Designing a minibinder against an AraC effector-binding domain

The binder covered a surface formed by a target helix, parts of neighboring strands and several loops. The helix offered hydrophobic side chains flanked by glutamine and arginines, while the strands and loops added aromatic rings, prolines and exposed backbone. The target was an AraC effector-binding domain-containing protein from Pseudomonadota, and the sequence used may represent one domain of it.

Target sequence: MEIQIVEFPEAAVAAVEHRGPPELEHETSQRLIRWRMRNGISPQQGRTFGIHYTDPGRIAPELHRADFCVSYSGHIEPNDEGVVAKVIPRLRCAVARHTGSRRYITAADYLGRVWLPQSGETAGAFPIFFRYVNVGPGVQEHEMLTDVYLPLGAIAET

Starting binder, 74 residues: SRIIRLLREGREMLEEGIISREDFKFLFEIYQRYKKRRRKERRGEEVDEEDLTEEEAENIIEMFKAMAKQFLDI

Modelled complex:
Amino acid sequence: MEIQIVEFPEAAVAAVEHRGPPELEHETSQRLIRWRMRNGISPQQGRTFGIHYTDPGRIAPELHRADFCVSYSGHIEPNDEGVVAKVIPRLRCAVARHTGSRRYITAADYLGRVWLPQSGETAGAFPIFFRYVNVGPGVQEHEMLTDVYLPLGAIAET
Amino acid sequence: SRIIRLLREGREMLEEGIISREDFKFLFEIYQRYKKRRRKERRGEEVDEEDLTEEEAENIIEMFKAMAKQFLDI
Repeated sequence: MEIQIVEFPEAAVAAVEHRGPPELEHETSQRLIRWRMRNGISPQQGRTFGIHYTDPGRIAPELHRADFCVSYSGHIEPNDEGVVAKVIPRLRCAVARHTGSRRYITAADYLGRVWLPQSGETAGAFPIFFRYVNVGPGVQEHEMLTDVYLPLGAIAET
Repeated sequence: SRIIRLLREGREMLEEGIISREDFKFLFEIYQRYKKRRRKERRGEEVDEEDLTEEEAENIIEMFKAMAKQFLDI
């Protein structure tokens, strides 16, 4: 698996917050999809992210937290979909591309558990996050591309 | 027409629990923006930016369905 170290530029996003069992993430992501489409933001016009504050395989399901995000720097009025403005900071990241099903993103396990211990790097404070590279009606499961970003730490930070 | 087929497919997704009632209401709102534009065009009225062509509405509905399916844990 090819790993690149990149600078992720700061990204303003519109986000919905998921708290609870991972099987309910679908309903949470639909809130963001409805909001973006009401506001004329097509899936091809922006970048879509998932930020995982917890590993759903390692925490009680009701404590799982994740954000679903789309690139957006405009004003966000209070709304009934629960979309809020957030920022993904500028980060140095290890990046791996995962091909296929998004139900289990093996590149995330590889980066965190295999690559990182052997790399001479440390994990940063910001959570692992995903960029969903291709979406749309013509994308088949075997064509799905997901970029996995593992933020790397600075030695002097706490 | 293709947009009617897409709405029928959306209704089926609602009945199967793949999408919510709020999701289907959204699809119907997109269809209504297309119908509003079509009515304005037949009457010679000026169209707004919120009014959708058939192709625009079809693309939105198709993209929404695809996004809904990609996060479904089957």

All structures and binding outcomes described here came from computation, and none was measured.

In the starting model, binder helix 2 placed Asp23, Phe26 and Glu29 along the target helix. Binder helix 3 laid a largely hydrophobic face against that helix and the adjoining loops and strand. Each step made substitutions in the parent sequence, meaning the best binder so far, and was compared with it.

1. Phe26→Ile replaced a ring in binder helix 2 that lay against target Arg34, Met37 and Arg38. The substitution was predicted to impair binding severely and was discarded. No reliable bound arrangement emerged. A flat ring probably covered these long target side chains better than a shorter, β-branched residue could.

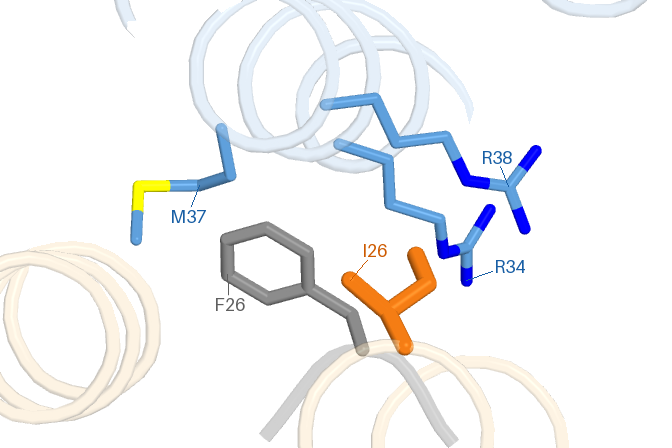
Binder Phe26→Ile is shown beside target Arg34, Met37 and Arg38, with the old side chain gray, the new one orange and target residues blue. Here and below, any dashes link polar atoms that lie close in one sampled model; the text counts only contacts that most of the models share.

2. Ser20→Glu/Ala68→Leu/Gln70→Val altered a binder loop and helix 3. The serine had grazed target Arg34, the alanine had grazed target Gln30 and Ile33, and the glutamine had rested on target Val135 and Met144. The calculation disfavored the combination, and it was dropped. The variant could not be placed with confidence, so the cause remained unresolved.

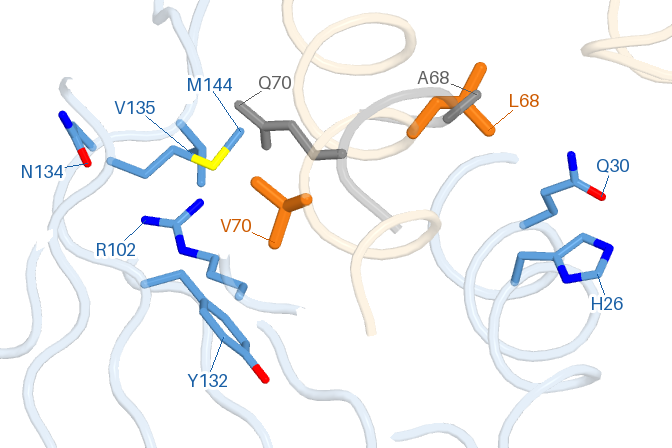
Binder Ala68→Leu/Gln70→Val is shown with target residues including Gln30, Val135 and Met144.

3. Ile74→Val shortened the binder's C-terminal residue, which had only brushed target Arg103. It was predicted to improve binding greatly, and the variant became the parent sequence. The valine settled against target Tyr132, while binder Met67 lost contact with target Pro43. Better seating of the tail may have helped, although the contacts hardly explained so large a gain.

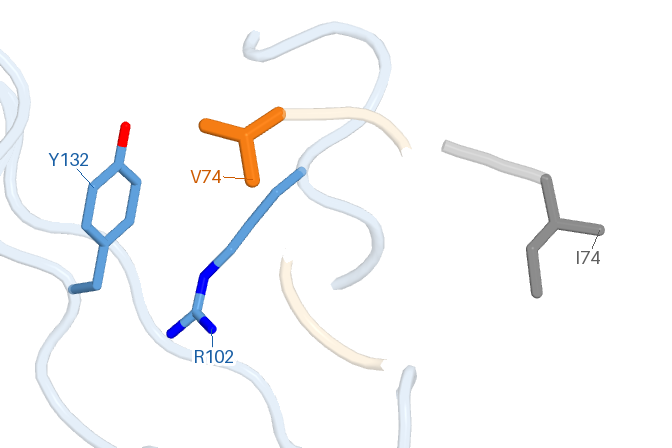
Binder Ile74→Val appears near target Arg102 and Tyr132.

4. Phe64→Glu put a carboxylate in binder helix 3 where a ring had pressed on target Ile33 and Arg34. It was predicted to be strongly deleterious and was rejected. No dependable complex was obtained. Losing nonpolar contact and burying a charge probably cost more than the nearby arginine could repay.

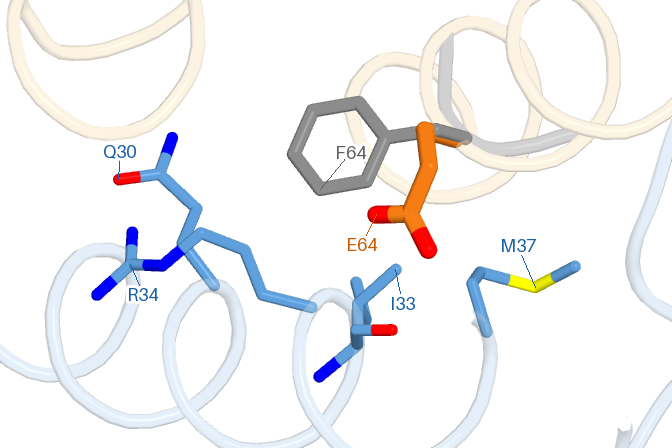
Binder Phe64→Glu is overlaid on the parent's pose beside target Gln30, Ile33, Arg34 and Met37.

5. Glu22→Ser/Met63→Tyr/Phe71→Leu changed both contacting helices of the binder. The glutamate had skimmed target Arg34, the methionine had met target Met37, Pro43 and Pro137, and the phenylalanine had met target Tyr132 and Val135. The variant underperformed badly in silico and was not kept. The binder shifted: Tyr63 added target Gly136, Leu71 moved to target His26, and binder Ile18 lost its backbone hydrogen bond to target Gln30. This displacement may have been the cost, but no single substitution could be blamed.

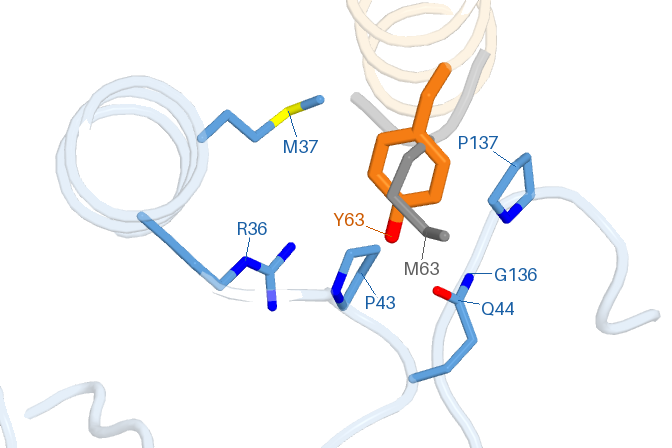
Binder Met63→Tyr is shown among target residues including Met37, Pro43, Gly136 and Pro137.

6. Phe64→Leu exchanged the binder ring on target Ile33 and Arg34 for a smaller aliphatic group. The calculation strongly disfavored it, and the parent sequence stood. The model gave no trustworthy placement. Hydrophobicity alone seemed insufficient here, suggesting a need for the ring's size or flatness.

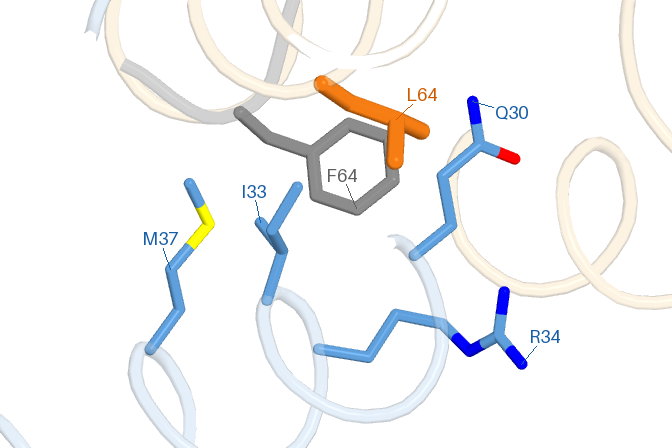
Binder Phe64→Leu appears with target Gln30, Ile33, Arg34 and Met37.

7. Met67→Ile/Leu72→Ser replaced a helix 3 methionine lying among target Ile33, Arg36, Met37 and Val135, and a tail leucine that grazed target His26. The pair was predicted to impair binding greatly and was discarded. Binder Ile67 touched target Ile33, Pro43 and Val135, Ser72 stayed marginal, and binder Val74 left target Tyr132. Methionine's flexible reach may have mattered, though its effect was not isolated.

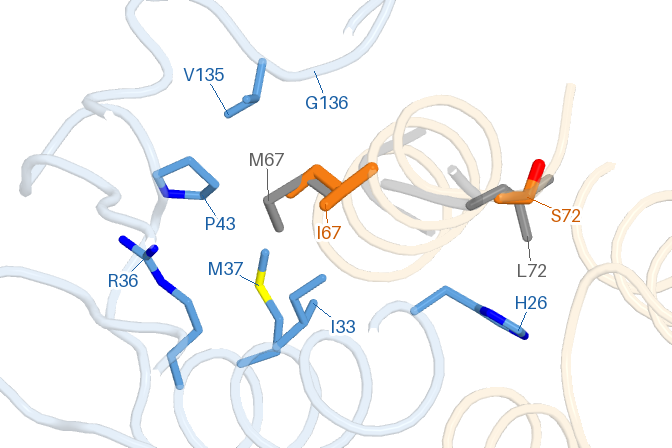
Binder Met67→Ile/Leu72→Ser is shown with target residues including His26, Ile33, Arg36, Met37 and Val135.

8. Phe26→Tyr/Leu72→Ala added a hydroxyl to the binder ring on target Arg34, Met37 and Arg38, and trimmed the leucine near target His26. The variant underperformed in silico and was set aside. Both positions kept their contacts, while binder Met67 regained target Pro43 and binder Gln70 lost target Val135. These small changes did not clearly explain the result.

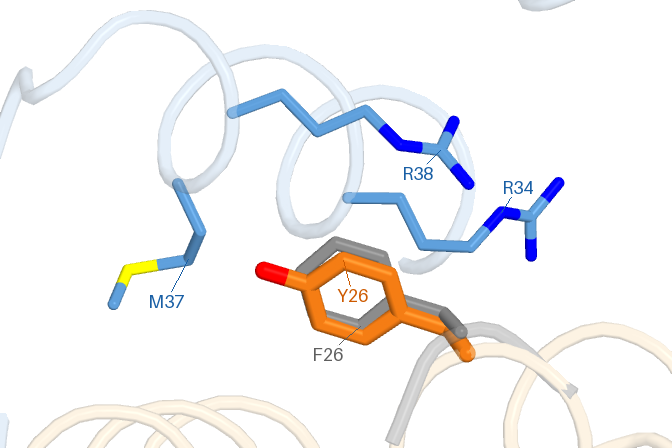
Binder Phe26→Tyr appears beside target Arg34, Met37 and Arg38.

9. Phe71→Ile/Val74→Tyr changed binder residues that both leaned on target Tyr132, the phenylalanine also reaching target Val135. The pair was predicted to be highly deleterious and was dropped. Binder Ile71 contacted target Ile33 and Tyr132, whereas Tyr74 moved to target Pro22 and Glu23. The tyrosine may have been too bulky for the valine's site, or the β-branched isoleucine may have suited the helix poorly.

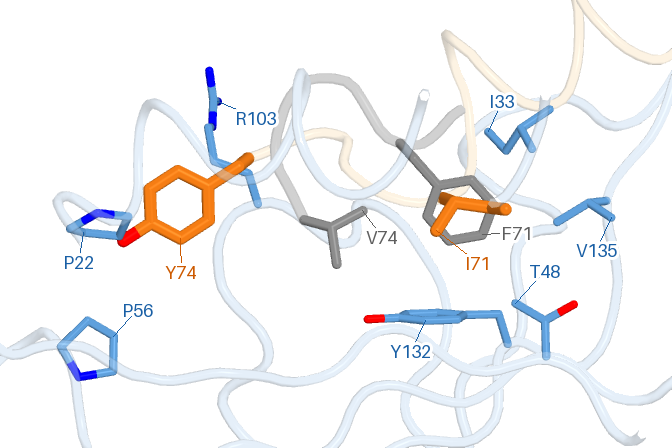
Binder Phe71→Ile/Val74→Tyr is shown with target residues including Pro22, Ile33, Tyr132 and Val135.

10. Asp23→Ser/Met63→Trp replaced a binder aspartate that hydrogen-bonded to target Gln30 and formed a salt bridge with target Arg34, along with the methionine on target Met37, Pro43 and Pro137. The calculation favored the pair, and both entered the parent sequence. Binder Ser23 hydrogen-bonded to the aspartate's former partners, and Trp63 extended the methionine's contacts to target Gln44 and Gly136. Binder Ile19, Phe64 and the Ser20 backbone also engaged target Gln30. The small serine plausibly allowed a closer approach while the indole covered more loop surface, but their contributions were not separated.

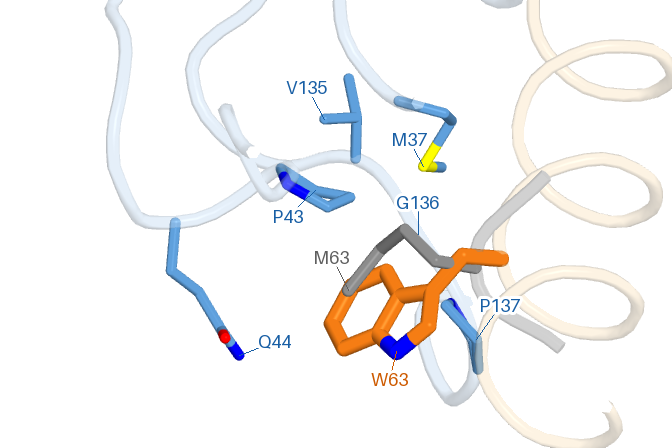
Binder Met63→Trp appears among target residues including Met37, Pro43, Gln44, Gly136 and Pro137.

11. Lys69→Arg/Val74→Ile changed a helix 3 lysine with no lasting target contact and the terminal valine, which by then touched target Phe68, Arg102 and Tyr132. The pair was predicted to be neutral and was not adopted. Binder Arg69 found no steady partner, and Ile74 kept only target Phe68. In this background, the tail apparently tolerated either aliphatic residue.

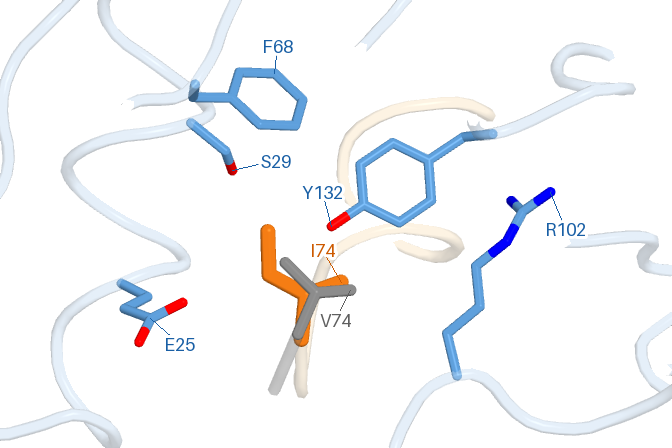
Binder Val74→Ile is shown near target residues including Phe68, Arg102 and Tyr132.

12. Glu29→Ala/Phe64→Ser removed the binder carboxylate paired with target Arg38 and the ring on target Gln30, Ile33 and Arg34. The calculation heavily disfavored the variant, and it was rejected. Binder Ala29 made no stable contact, and Ser64 retained only target Gln30. Losing the ring was a likely cause, given steps 4 and 6, though the broken salt bridge may have contributed.

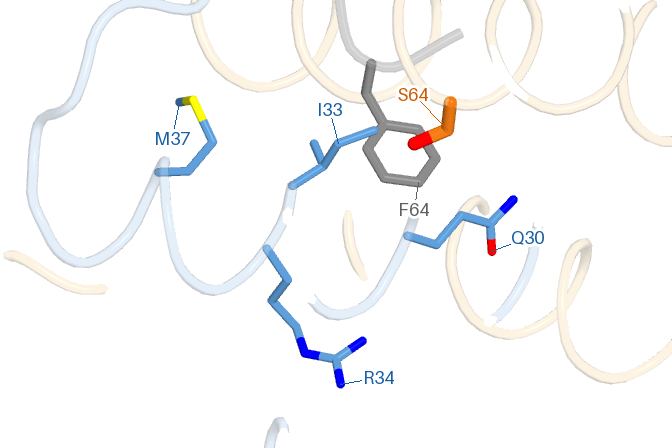
Binder Phe64→Ser appears with target Gln30, Ile33, Arg34 and Met37.

13. Lys69→Arg alone revisited the helix 3 position that lacked a steady target partner. The variant performed about equally in silico, so the lysine stayed. The arginine likewise remained unengaged and preserved the charge, which probably explained the indifference.

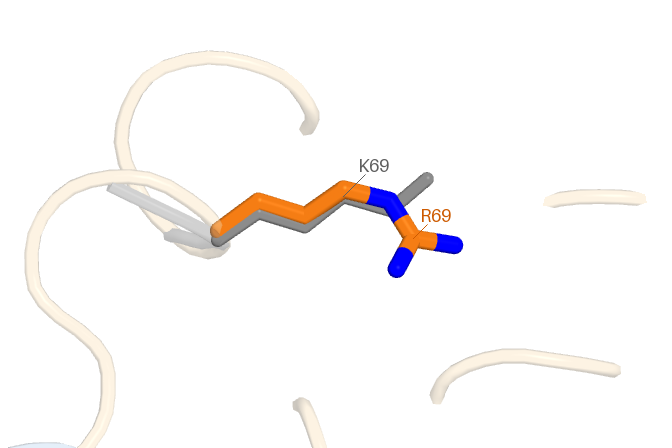
Binder Lys69→Arg is shown with no target residue close enough to draw.

14. Ile19→Val shortened a binder loop residue resting on target Gln30. Predicted binding was essentially unchanged, and the parent sequence was retained. The valine only brushed that glutamine, suggesting that this side-chain contact contributed little.

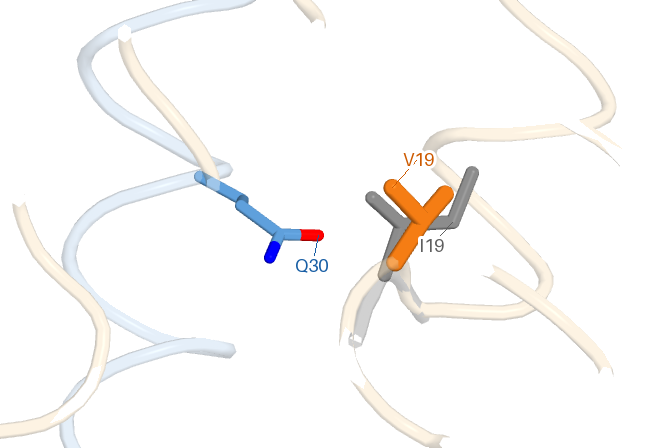
Binder Ile19→Val appears beside target Gln30.

15. Phe71→Leu, this time alone, replaced the binder ring on target Tyr132 and Val135. It was predicted to be neutral and was not carried forward. The leucine kept those partners and added target Ile33 and Thr48. Aromaticity therefore seemed dispensable here, and the loss in step 5 probably depended on the accompanying substitutions or the earlier background.

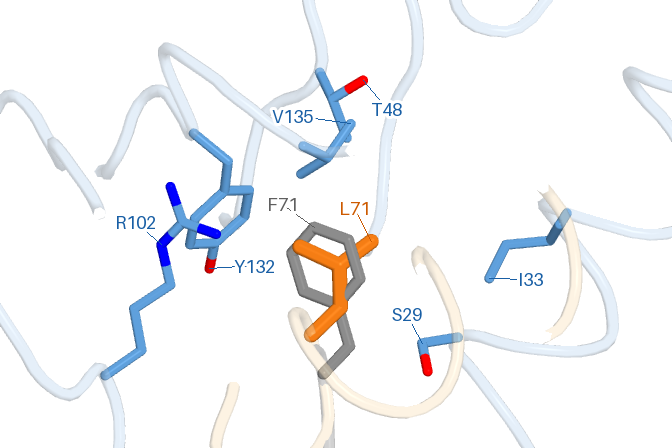
Binder Phe71→Leu is shown with target residues including Ile33, Thr48, Tyr132 and Val135.

16. Ser23→Asp/Phe64→Lys/Leu72→Ser changed the binder serine bonded to target Gln30 and Arg34, the ring on target Gln30, Ile33 and Arg34, and the leucine on target His26. The combination was predicted to impair binding severely and was discarded. No convincing bound model resulted. Placing a positive charge against the target's isoleucine and arginine was a plausible cause, consistent with every other loss of this ring, but it was not tested alone.

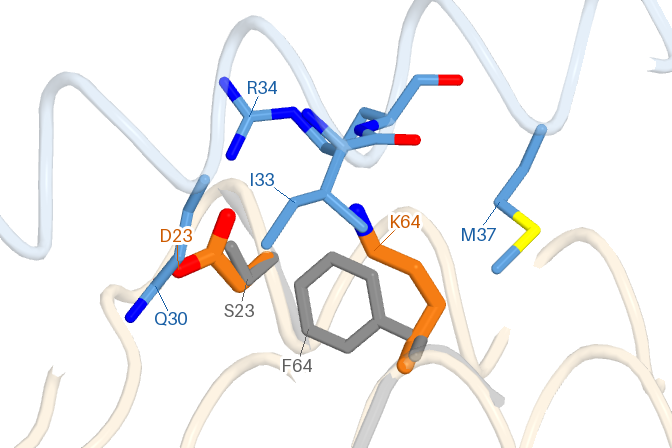
Binder Ser23→Asp/Phe64→Lys is overlaid on the parent's pose beside target Gln30, Ile33, Arg34 and Met37.

17. Gln32→Arg/Arg42→Glu/Val74→Ile altered binder helix 2 residues without lasting target contacts, plus the valine on target Phe68, Arg102 and Tyr132. The variant outperformed the parent sequence in silico and replaced it. Binder Arg32 and Glu42 stayed unengaged, and Ile74 touched target Phe68. Binder Ile60 gained contact with target Met37, and binder Asp73 formed a backbone-to-backbone hydrogen bond with target Arg103. Since Val74→Ile had appeared neutral in step 11, the charge changes may have acted indirectly, but the contacts did not show how.

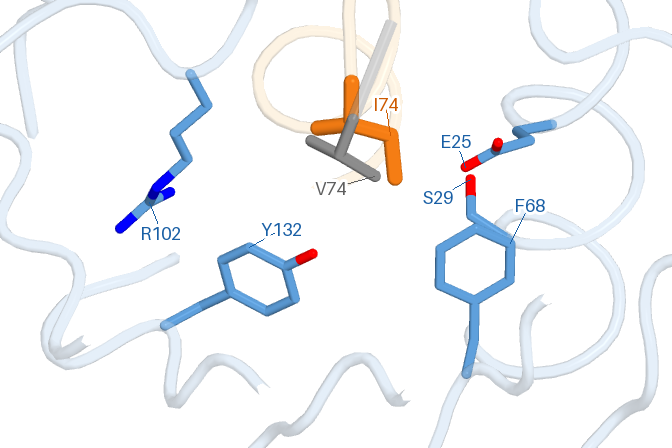
Binder Val74→Ile appears with target Glu25, Ser29, Phe68, Arg102 and Tyr132.

The best design overall came from step 17 and was predicted to bind far better than the start. It carried Asp23→Ser/Gln32→Arg/Arg42→Glu/Met63→Trp, with position 74 restored to isoleucine.

Final binder: SRIIRLLREGREMLEEGIISRESFKFLFEIYRRYKKRRRKEERGEEVDEEDLTEEEAENIIEWFKAMAKQFLDI

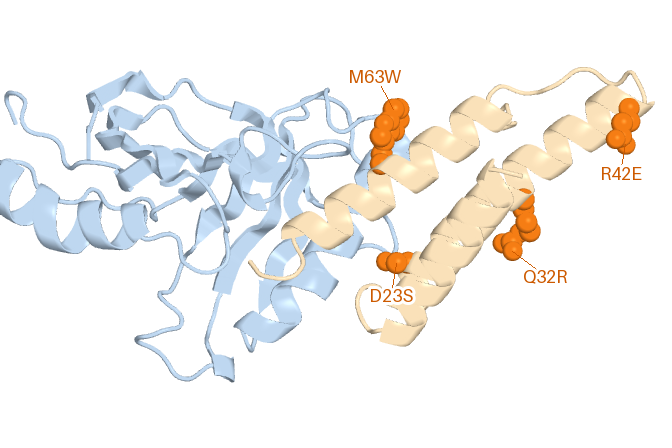
The whole final complex is shown with the target pale blue, the binder pale orange and side chains that differ from the start as orange spheres.

The predictions favored a binder with phenylalanines at positions 26 and 64, together covering target Ile33, Arg34, Met37 and Arg38. Single substitutions supported these preferences most directly. Combined substitutions suggested a flexible methionine at binder position 67, and a small hydrogen-bonding serine at 23 together with a broad tryptophan at 63, which lay against the target's loop prolines. Binder position 71 accepted phenylalanine or leucine, and position 74 suited valine or isoleucine depending on the background.

Polar contacts bordered this core in the final model: the backbone of binder Ile18 and Ser20 with target Gln30, binder Glu29 with target Arg38, binder Gln70 with the backbone of target Gly136 and Val139, and binder Asp73 with target Arg103. Conservative substitutions at binder positions 19 and 69 made little predicted difference. The calculations disfavored combinations containing isoleucine at 67, a small residue at 72 or tyrosine at 74. Most consistently, they disfavored exchanging the ring at 26 or 64 for a nonaromatic side chain.